The target is the chemotaxis phosphatase CheX-like domain-containing protein from Campylobacterales.

Target sequence: MKEAVIQATENFCSTILCEVPQKASELGSYFYGSAIALIENEMEHTWYLFFEKKVLDEIALNLLFEENLCEEDLDDLLKEIANQIIGSAKVILEEKYPHNDYHLSVPEFMGNVATPFPIALQETQHYQIKNSTFVIAK

Starting minibinder: MSEEEKLKAEIKELIKELEELLKSPKASEETKVKIKKFLAMIKFGGNLELTIERLKKFIERVKKAIQ

Predicted starting complex, target first:
Amino acid sequence: MKEAVIQATENFCSTILCEVPQKASELGSYFYGSAIALIENEMEHTWYLFFEKKVLDEIALNLLFEENLCEEDLDDLLKEIANQIIGSAKVILEEKYPHNDYHLSVPEFMGNVATPFPIALQETQHYQIKNSTFVIAK
Amino acid sequence: MSEEEKLKAEIKELIKELEELLKSPKASEETKVKIKKFLAMIKFGGNLELTIERLKKFIERVKKAIQ
């Protein structure tokens, strides 16, 4: 599952931002977060997506024609990003394991979240795009 | 036809509408690049009702940008 999420994340960044995300050396302090569950054969895997605002603003310019987002638009954008990244990972998994059952929850907005994150995360990927960071984690 | 198949069919119709906007002489090159990026991003693996909502919102934003 982690490999499919990594591939989906890289595909999203290359498609929308025309950039390959790099491993982050240091995270920012303040993020906006979302959560989405990917269910594999009745086993729930909750994925968390945390983005610094500058990363979200760059994505928004490409998807929403906007440069600075109010909180309502950040909520909508984060849900859309979670839906597309983890949804793409689901498609990758369905093609690789056609006998497994996969279901995706509705994404949830977590609001502003500071590091260290208040949730215990076991499988974290720390990414950097230009001068700003994001995290995709289980 | 299943509910999932109905939702996928609606997504395909919205994609067609967006592809027609891509051909509009009123669309700037910058707008066309954004349409192409949005089309490349859309997958059927996510929540289909949310995908429909986002397509409709994006189409409305494109229409405003080219009016």
């Amino acid at each position: 599952m982690k490999e499919a999420v990594i591939q989906a994340t890289e595909n999203f960044c290359s498609t929308i931002l025309c950039e390959v995300p790099q491993k982050a050396s240091e995270l920012g302090s303040y993020f906006y977060g979302s959560a989405i569950a990917l269910i594999e054969n009745e086993m729930e895997h909750t994925w968390y997506l945390f983005f610094e605002k500058k990363v979200l603003d760059e994505i928004a310019l490409n998807l929403l024609f906007e440069e600075n987002l109010c909180e309502e638009d950040l909520d909508d954008l984060l849900k859309e990003i979670a839906n597309q990244i983890i949804g793409s990972a689901k498609v990758i998994l369905e093609e690789k394991y056609p006998h497994n059952d996969y279901h995706l929850s509705v994404p949830e907005f977590m609001g502003n979240v500071a590091t260290p994150f208040p949730i215990a995360l076991q499988e974290t990927q720390h990414y950097q795009i230009k001068n700003s960071t994001f995290v995709i984690a289980k | 036809m299943s509910e999932e198949e109905k939702l996928k069919a609606e997504i395909k119709e919205l994609i067609k509408e967006l592809e027609e906007l891509l051909k509009s002489p009123k669309a700037s090159e910058e707008t066309k690049v954004k349409i192409k990026k949005f089309l490349a991003m859309i997958k059927f693996g996510g929540n289909l009702e949310l995908t429909i909502e986002r397509l409709k919102k994006f189409i409305e934003r494109v229409k405003k940008a080219i009016q």

All structures and outcomes here are computed predictions of interface quality, and none has been checked by experiment.

## Design 1: position 34

Q: What does p.Lys34Phe do in the binder's second helix?

A: Predicted affinity falls relative to the start. Lys34 hydrogen-bonds to the backbone of target Leu61 and rests against target Phe65. A phenyl ring cannot donate that bond, a plausible cause, though the variant's placement is too uncertain to confirm it.

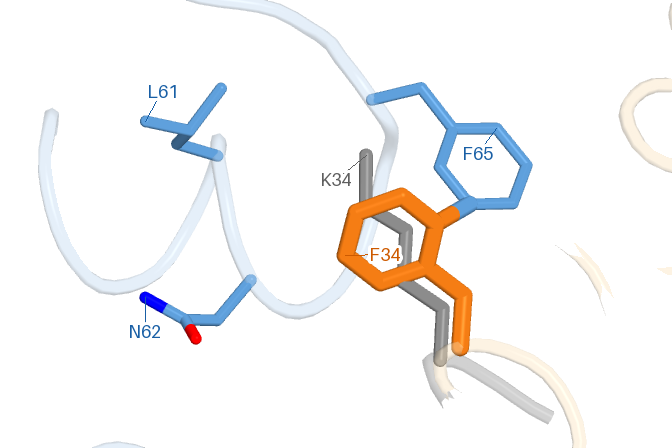
The p.Lys34Phe replacement, with the old side chain in gray, the new in orange, and target Leu61, Asn62 and Phe65 in blue. The close-ups each come from a single predicted structure, whose polar contacts are dashed; some don't hold up in repeat predictions, and the text doesn't count them.

## Design 2: helix 2 and the loop

Q: How does p.Thr31Tyr/p.Ala40Gln/p.Gly45Ile fare?

A: Predicted affinity falls sharply, and no reliable complex emerges. In the start, Thr31 touches target Phe65, Ala40 grazes target Thr15, and the backbone of loop residue Gly45 hydrogen-bonds to target Lys90. Branched isoleucine may distort the loop, but every replacement here adds bulk.

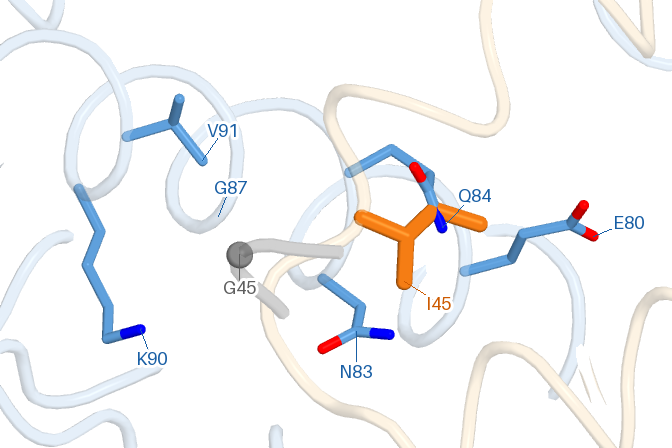
The p.Gly45Ile variant laid onto the earlier pose, near target Asn83, Gly87, Lys90 and Val91.

## Design 3: positions 34, 46 and 57

Q: What about p.Lys34Phe/p.Gly46Leu/p.Lys57Arg?

A: There is a large fall in predicted affinity, with no trustworthy pose. Gly46 lies close to target Asn83, Gly87 and Leu104, while Lys57 in helix 3 forms a salt bridge with target Asp76. Arginine keeps that charge, so the loop leucine is the likelier reason this fares worse than Phe34 alone.

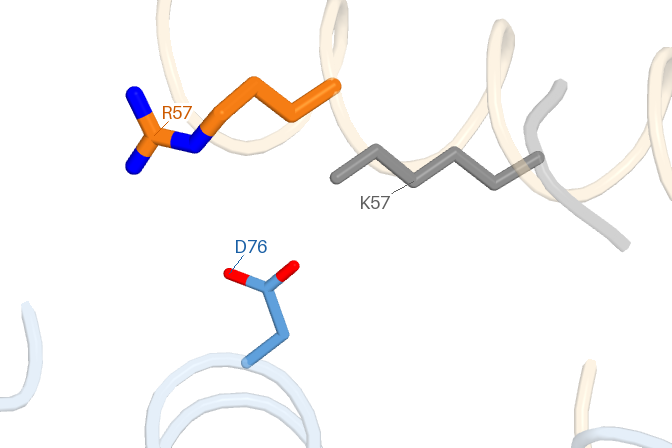
The p.Lys57Arg variant laid onto the earlier pose, beside target Asp76.

## Design 4: two tyrosines and a glutamine

Q: What follows from p.Lys37Tyr/p.Ile42Tyr/p.Asn47Gln?

A: Predicted affinity falls. Lys37 in helix 2 hydrogen-bonds to the target's Asn62 and Ile16 backbone, an arrangement that stiffer tyrosine may not reproduce. In the loop, Ile42 skims target Gln84 and the Asn47 backbone bonds to target Asn83. The new contacts cannot be modelled with confidence.

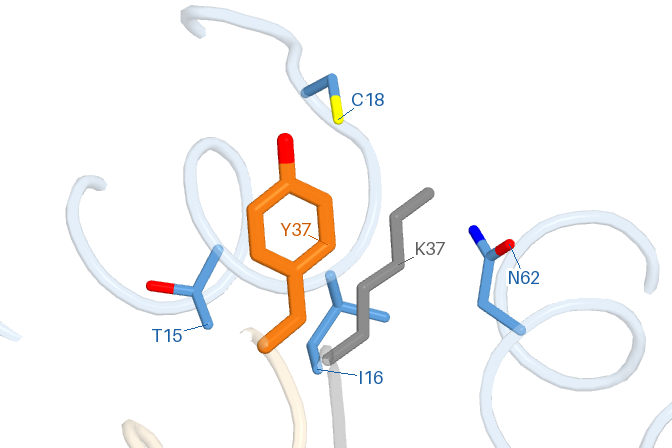
The p.Lys37Tyr replacement near target Thr15, Ile16, Cys18 and Asn62.

## Design 5: position 43

Q: What does p.Lys43Asn do in the loop?

A: Predicted affinity rises sharply, making this the running best. Lys43 bonds through its backbone to target Gln84 and leans on target Ser88, whereas Asn43 only brushes that patch in this model. These contacts do not explain the gain. Perhaps a short, neutral side chain suits the loop's shape better.

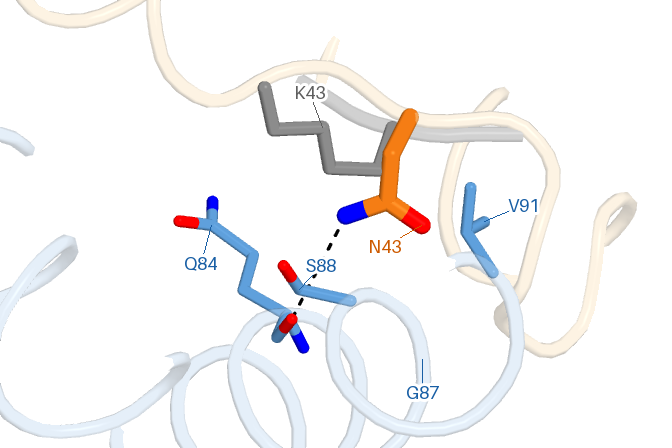
The p.Lys43Asn replacement beside target Gln84, Gly87, Ser88 and Val91.

## Design 6: positions 34, 41 and 43

Q: How does p.Lys34Ser/p.Met41Tyr/p.Asn43Gln compare?

A: It brings a steep fall in predicted affinity. Ser34 still touches target Phe65 but loses the bond to target Leu61. Tyr41 keeps methionine's contacts with target Phe12, Thr15 and Ile16, and Gln43 hydrogen-bonds to target Gln84. Lost reach at 34 could matter, as could the added bulk elsewhere.

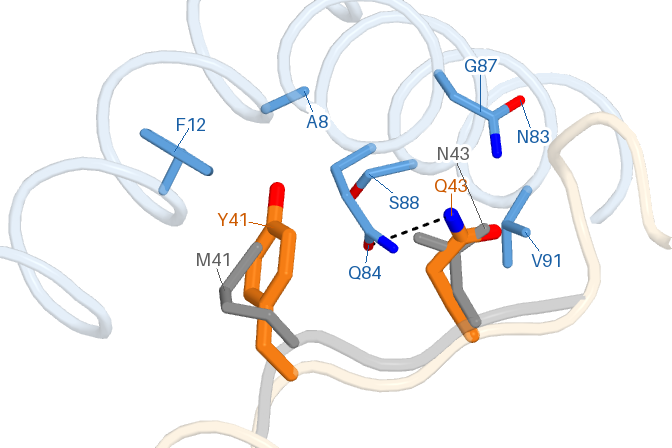
The p.Met41Tyr/p.Asn43Gln replacements near target Phe12, Gln84, Gly87 and Ser88.

## Design 7: all three helices

Q: What happens with p.Glu19Lys/p.Lys34Ala/p.Thr51Leu?

A: Predicted affinity falls a long way. Position 19 in helix 1 makes no lasting target contact. Ala34 gives up target Leu61 and Asn62, and Leu51 in helix 3 cannot keep threonine's hydrogen bond to target Asn83. Removing these polar links is the probable cost.

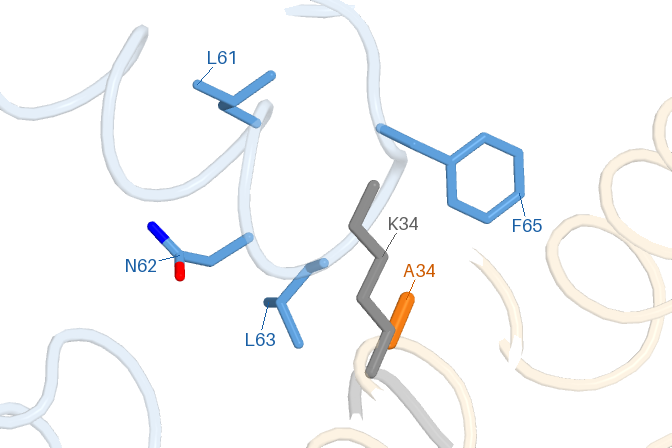
The p.Lys34Ala replacement opposite target Leu61, Asn62, Leu63 and Phe65.

## Design 8: positions 40, 58 and 62

Q: Where does p.Ala40Leu/p.Phe58Tyr/p.Val62Ala lead?

A: Predicted affinity rises, and all three replacements join the running best. Leu40 settles against target Thr15. In helix 3, Tyr58 and Ala62 stay on target Phe65, and the tyrosine adds a hydrogen bond to the target's Leu63 backbone. Lys34 shifts its bond from the backbone of target Leu61 to that of Leu64. A ring bearing a hydroxyl seems suited to this greasy stretch with accessible backbone, though the credit cannot be divided here.

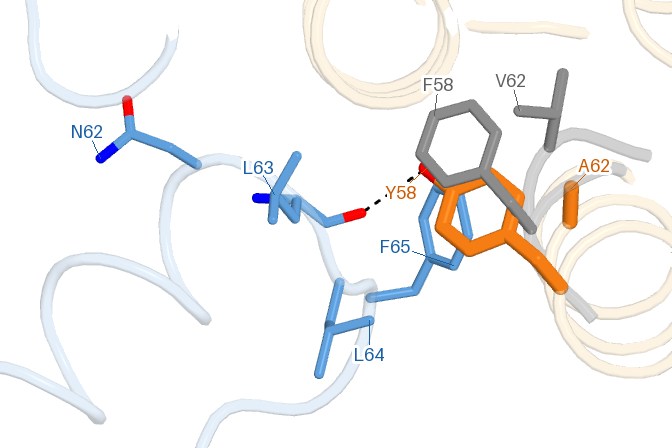
The p.Phe58Tyr/p.Val62Ala replacements beside target Leu63, Leu64 and Phe65.

## Design 9: along helix 3

Q: What is the effect of p.Leu50Val/p.Thr51Ser/p.Ala62Thr?

A: Predicted affinity holds about level, and the running best stands. Val50 still meets target Asn83 and Pro107, Ser51 preserves the hydrogen bond to that asparagine, and Thr62 touches target Phe65. Each apparently does its predecessor's job.

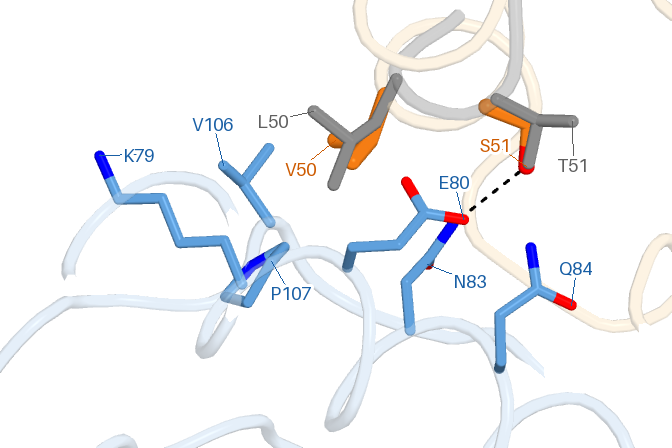
The p.Leu50Val/p.Thr51Ser replacements near target Asn83, Val106 and Pro107.

## Design 10: position 58

Q: What does p.Tyr58Phe do alone?

A: Predicted affinity falls. The ring still contacts target Phe65, but the bond to the target's Leu63 backbone disappears and Lys34 returns to target Leu61. This isolates the hydroxyl's contribution and suggests that it also helps position the lysine.

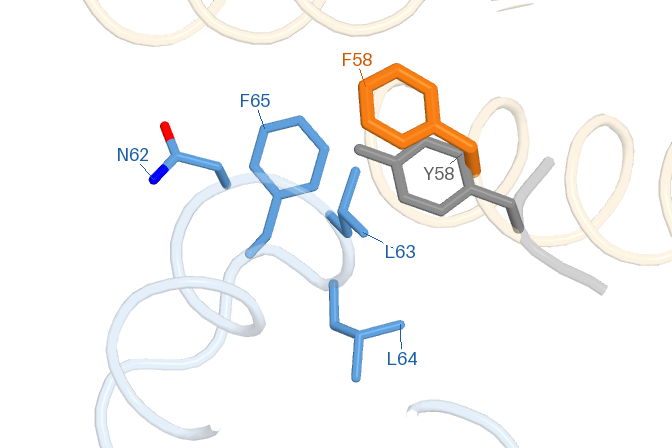
The p.Tyr58Phe replacement beside target Leu63, Leu64 and Phe65.

## Design 11: the loop and helix 3

Q: How does p.Gly46Gln/p.Arg54His/p.Tyr58Asn turn out?

A: Predicted affinity falls heavily, leaving no dependable pose. The design removes Arg54's salt bridge to target Asp76, takes the Tyr58 ring off target Leu64 and Phe65, and may crowd the loop at 46. Any of these could contribute.

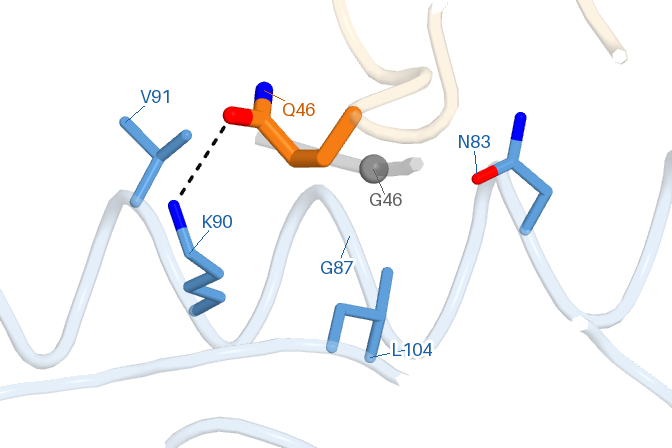
The p.Gly46Gln replacement near target Asn83, Gly87 and Leu104.

## Design 12: positions 45, 47 and 61

Q: And p.Gly45Leu/p.Asn47His/p.Arg61Lys?

A: The result is a fall in predicted affinity. Leu45 touches target Val91 but forfeits the backbone bond to target Lys90. Asn43, which in the running best now bonds to the target's Gln84 backbone, loses that link. His47 keeps its bond to target Asn83, and Lys61 in helix 3 pairs with target Glu66 and Asp73, so a disturbed loop seems the likelier cause.

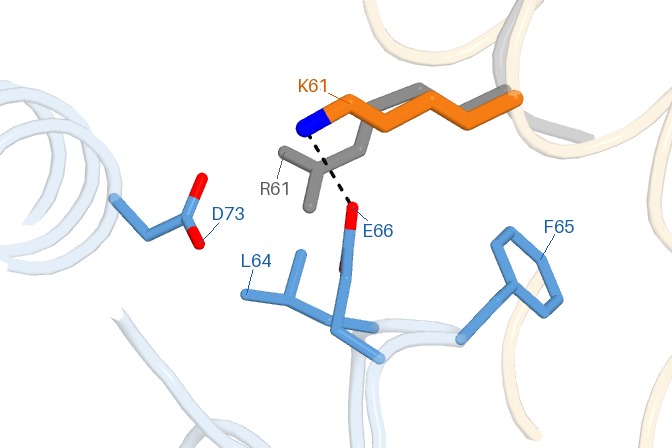
The p.Arg61Lys replacement near target Phe65, Glu66 and Asp73.

## Design 13: positions 34, 43 and 58

Q: What comes of p.Lys34Arg/p.Asn43Val/p.Tyr58Phe?

A: Predicted affinity falls steeply. Val43 sits against target Ser88 but lacks asparagine's hydrogen bonds to target Gln84. Phe58 again loses the bond to target Leu63, and Arg34 bonds to target Leu61 instead of Leu64. The drop exceeds that for Phe58 alone, implicating one or both of the other replacements.

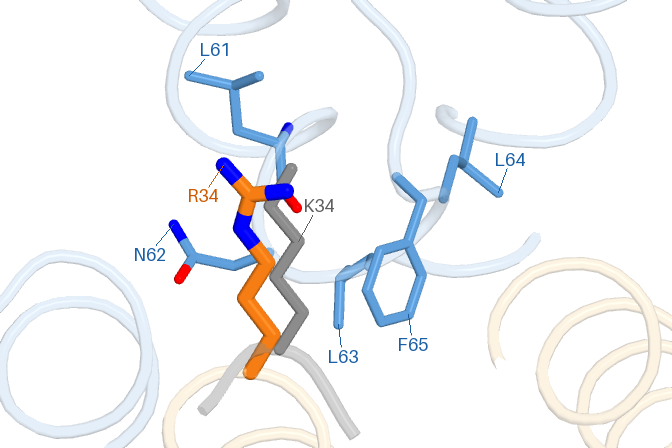
The p.Lys34Arg replacement opposite target Leu61, Leu64 and Phe65.

## Design 14: positions 46, 58 and 61

Q: How does p.Gly46Tyr/p.Tyr58Phe/p.Arg61Lys perform?

A: A large fall in predicted affinity follows. Tyr46 spreads over target Asn83, Gln84, Gly87 and Ser88, and Lys61 keeps a salt bridge to target Glu66. However, binder residues 34, 38 and 58 all lose contact with target Leu63. The bulkier loop may shift the binder, compounding the missing hydroxyl.

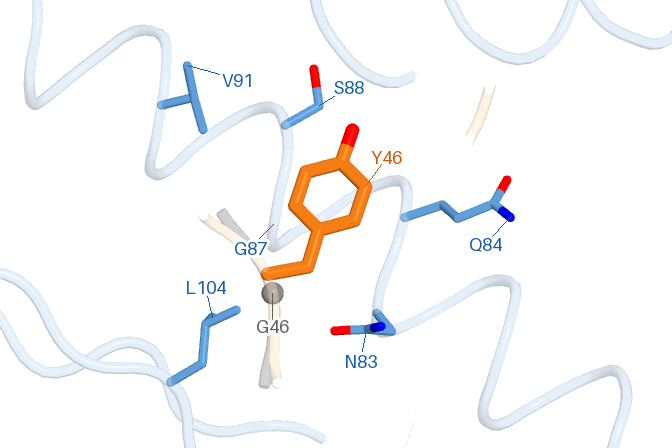
The p.Gly46Tyr replacement against target Asn83, Gln84, Gly87 and Ser88.

## Design 15: positions 38, 54 and 62

Q: What about p.Phe38Tyr/p.Arg54His/p.Ala62Val?

A: Predicted affinity rises, and this becomes the running best. Tyr38 in helix 2 stays on target Leu63, and Val62 on target Phe65. His54 gives up the salt bridge to target Asp76 but lies along the target's Asp76, Lys79 and Glu80. Binder Glu53 also comes near the like-charged Asp76. Snugger packing might outweigh these electrostatic costs, but the contacts offer no clear explanation.

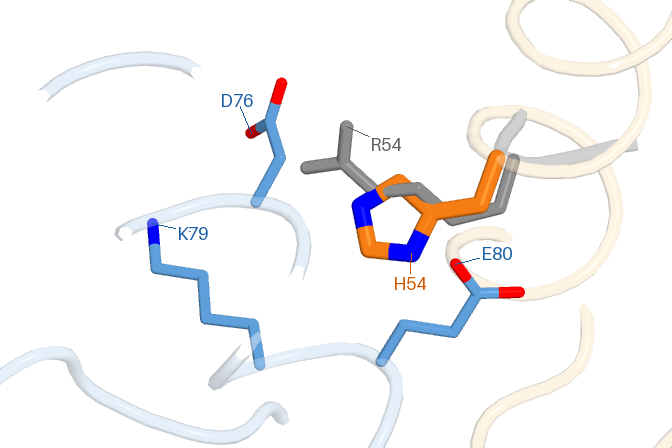
The p.Arg54His replacement beside target Asp76, Lys79 and Glu80.

## Design 16: positions 40, 45 and 57

Q: What does p.Leu40Lys/p.Gly45Ala/p.Lys57Leu do?

A: Predicted affinity falls far below the running best. Lys40 still touches target Thr15, and Ala45 retains the backbone bond to target Lys90. Leu57, though, cannot form a salt bridge with target Asp76, and Arg61's bridge to target Glu66 also goes. Lost charge pairing is a reasonable suspect.

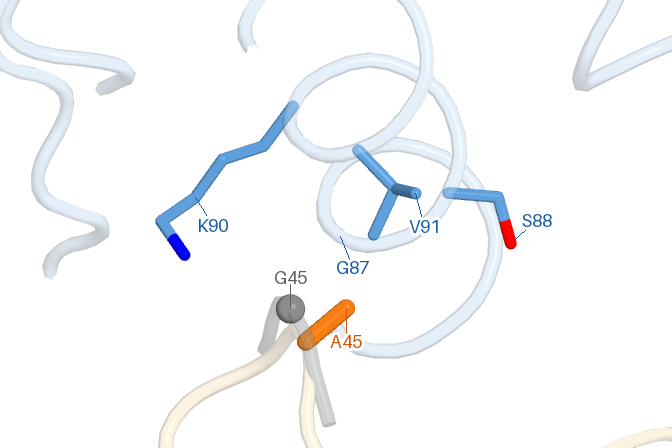
The p.Gly45Ala replacement near target Gly87, Ser88, Lys90 and Val91.

## Design 17: positions 46, 54 and 61

Q: Where does p.Gly46Tyr/p.His54Arg/p.Arg61Lys land?

A: Predicted affinity falls sharply. Arg54 gains salt bridges to target Asp76 and Glu80, while Lys61 loses those to target Glu66 and Asp73. Tyr46 presses on the helix around target Gly87, and Asn43 loses its hydrogen bonds to target Gln84, suggesting that the ring pries the loop away.

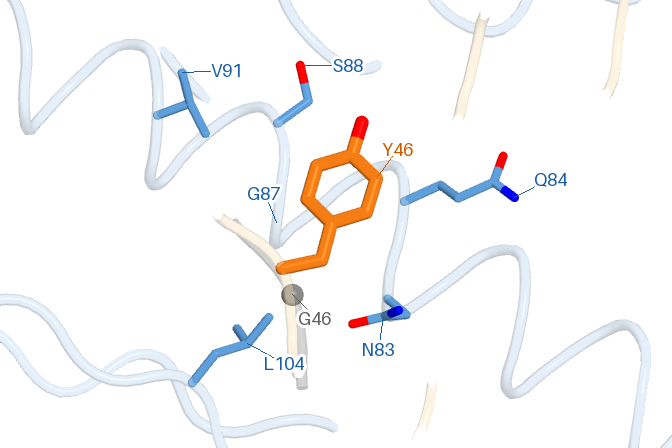
The p.Gly46Tyr replacement beside target Gln84, Gly87, Ser88 and Val91.

## Design 18: positions 37, 46 and 58

Q: What results from p.Lys37Val/p.Gly46Leu/p.Tyr58Met?

A: The fall in predicted affinity is large. Val37 touches target Thr15 and Ile16 without lysine's hydrogen bonds, Met58 drops the bond to target Leu63, and Leu46 meets target Asn83 and Gly87. Hydrophobic contact appears a poor substitute for those bonds, and the loop may again be crowded.

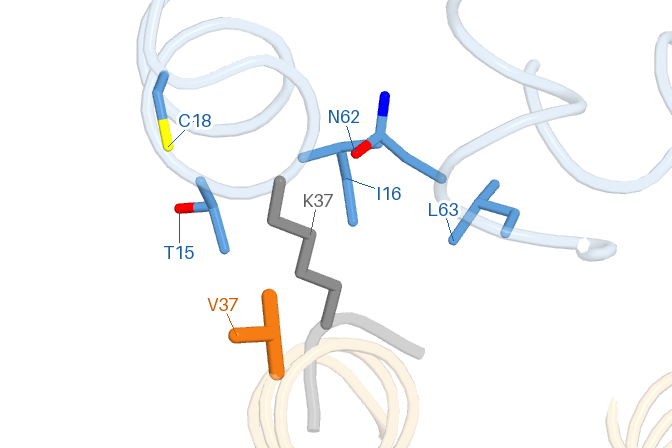
The p.Lys37Val replacement near target Thr15, Ile16 and Asn62.

## What this target wants

The overall best is design 15, with predicted affinity far above the start and a confidently modelled interface. It carries p.Phe38Tyr/p.Ala40Leu/p.Lys43Asn/p.Arg54His/p.Phe58Tyr, with position 62 back at valine.

Final sequence: MSEEEKLKAEIKELIKELEELLKSPKASEETKVKIKKYLLMINFGGNLELTIEHLKKYIERVKKAIQ

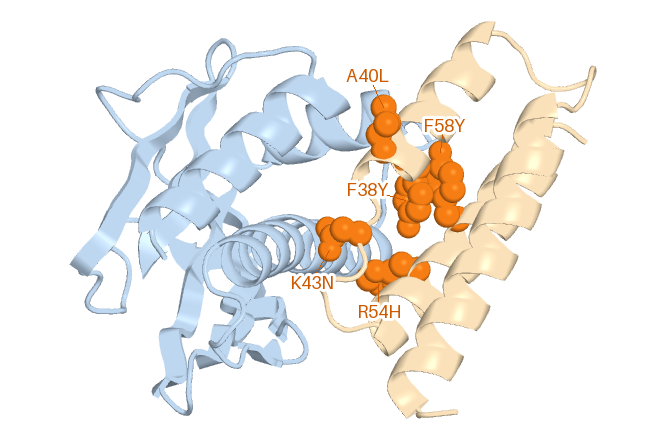
The final complex, with the target in pale blue, the binder in pale orange and side chains that differ from the start as orange spheres.

Along the target's Asn62 to Phe65 stretch, the predictions favor side chains that both pack and hydrogen-bond to backbone: lysine at binder position 34 and tyrosine at 58, each supported by a single replacement. Tyr38 and Val62 add packing. Nearby, binder Lys37, Leu40 and Met41 cover target Ile16, Thr15 and Phe12, respectively.

Against the target helix from Asn83 to Val91, they favor a compact binder loop, with asparagine at 43 and glycine at 45 and 46, followed by a small hydroxyl side chain at 51. Asn43 brings a large gain by itself, whereas the evidence for the others comes from combined replacements.

The target's acidic Glu66, Asp73 and Asp76 appear to favor positive partners at binder positions 57 and 61, while histidine serves at 54. The predictions argue against adding bulk at the loop glycines, removing the charge at 57, or trading hydrogen-bonding side chains for purely hydrophobic ones.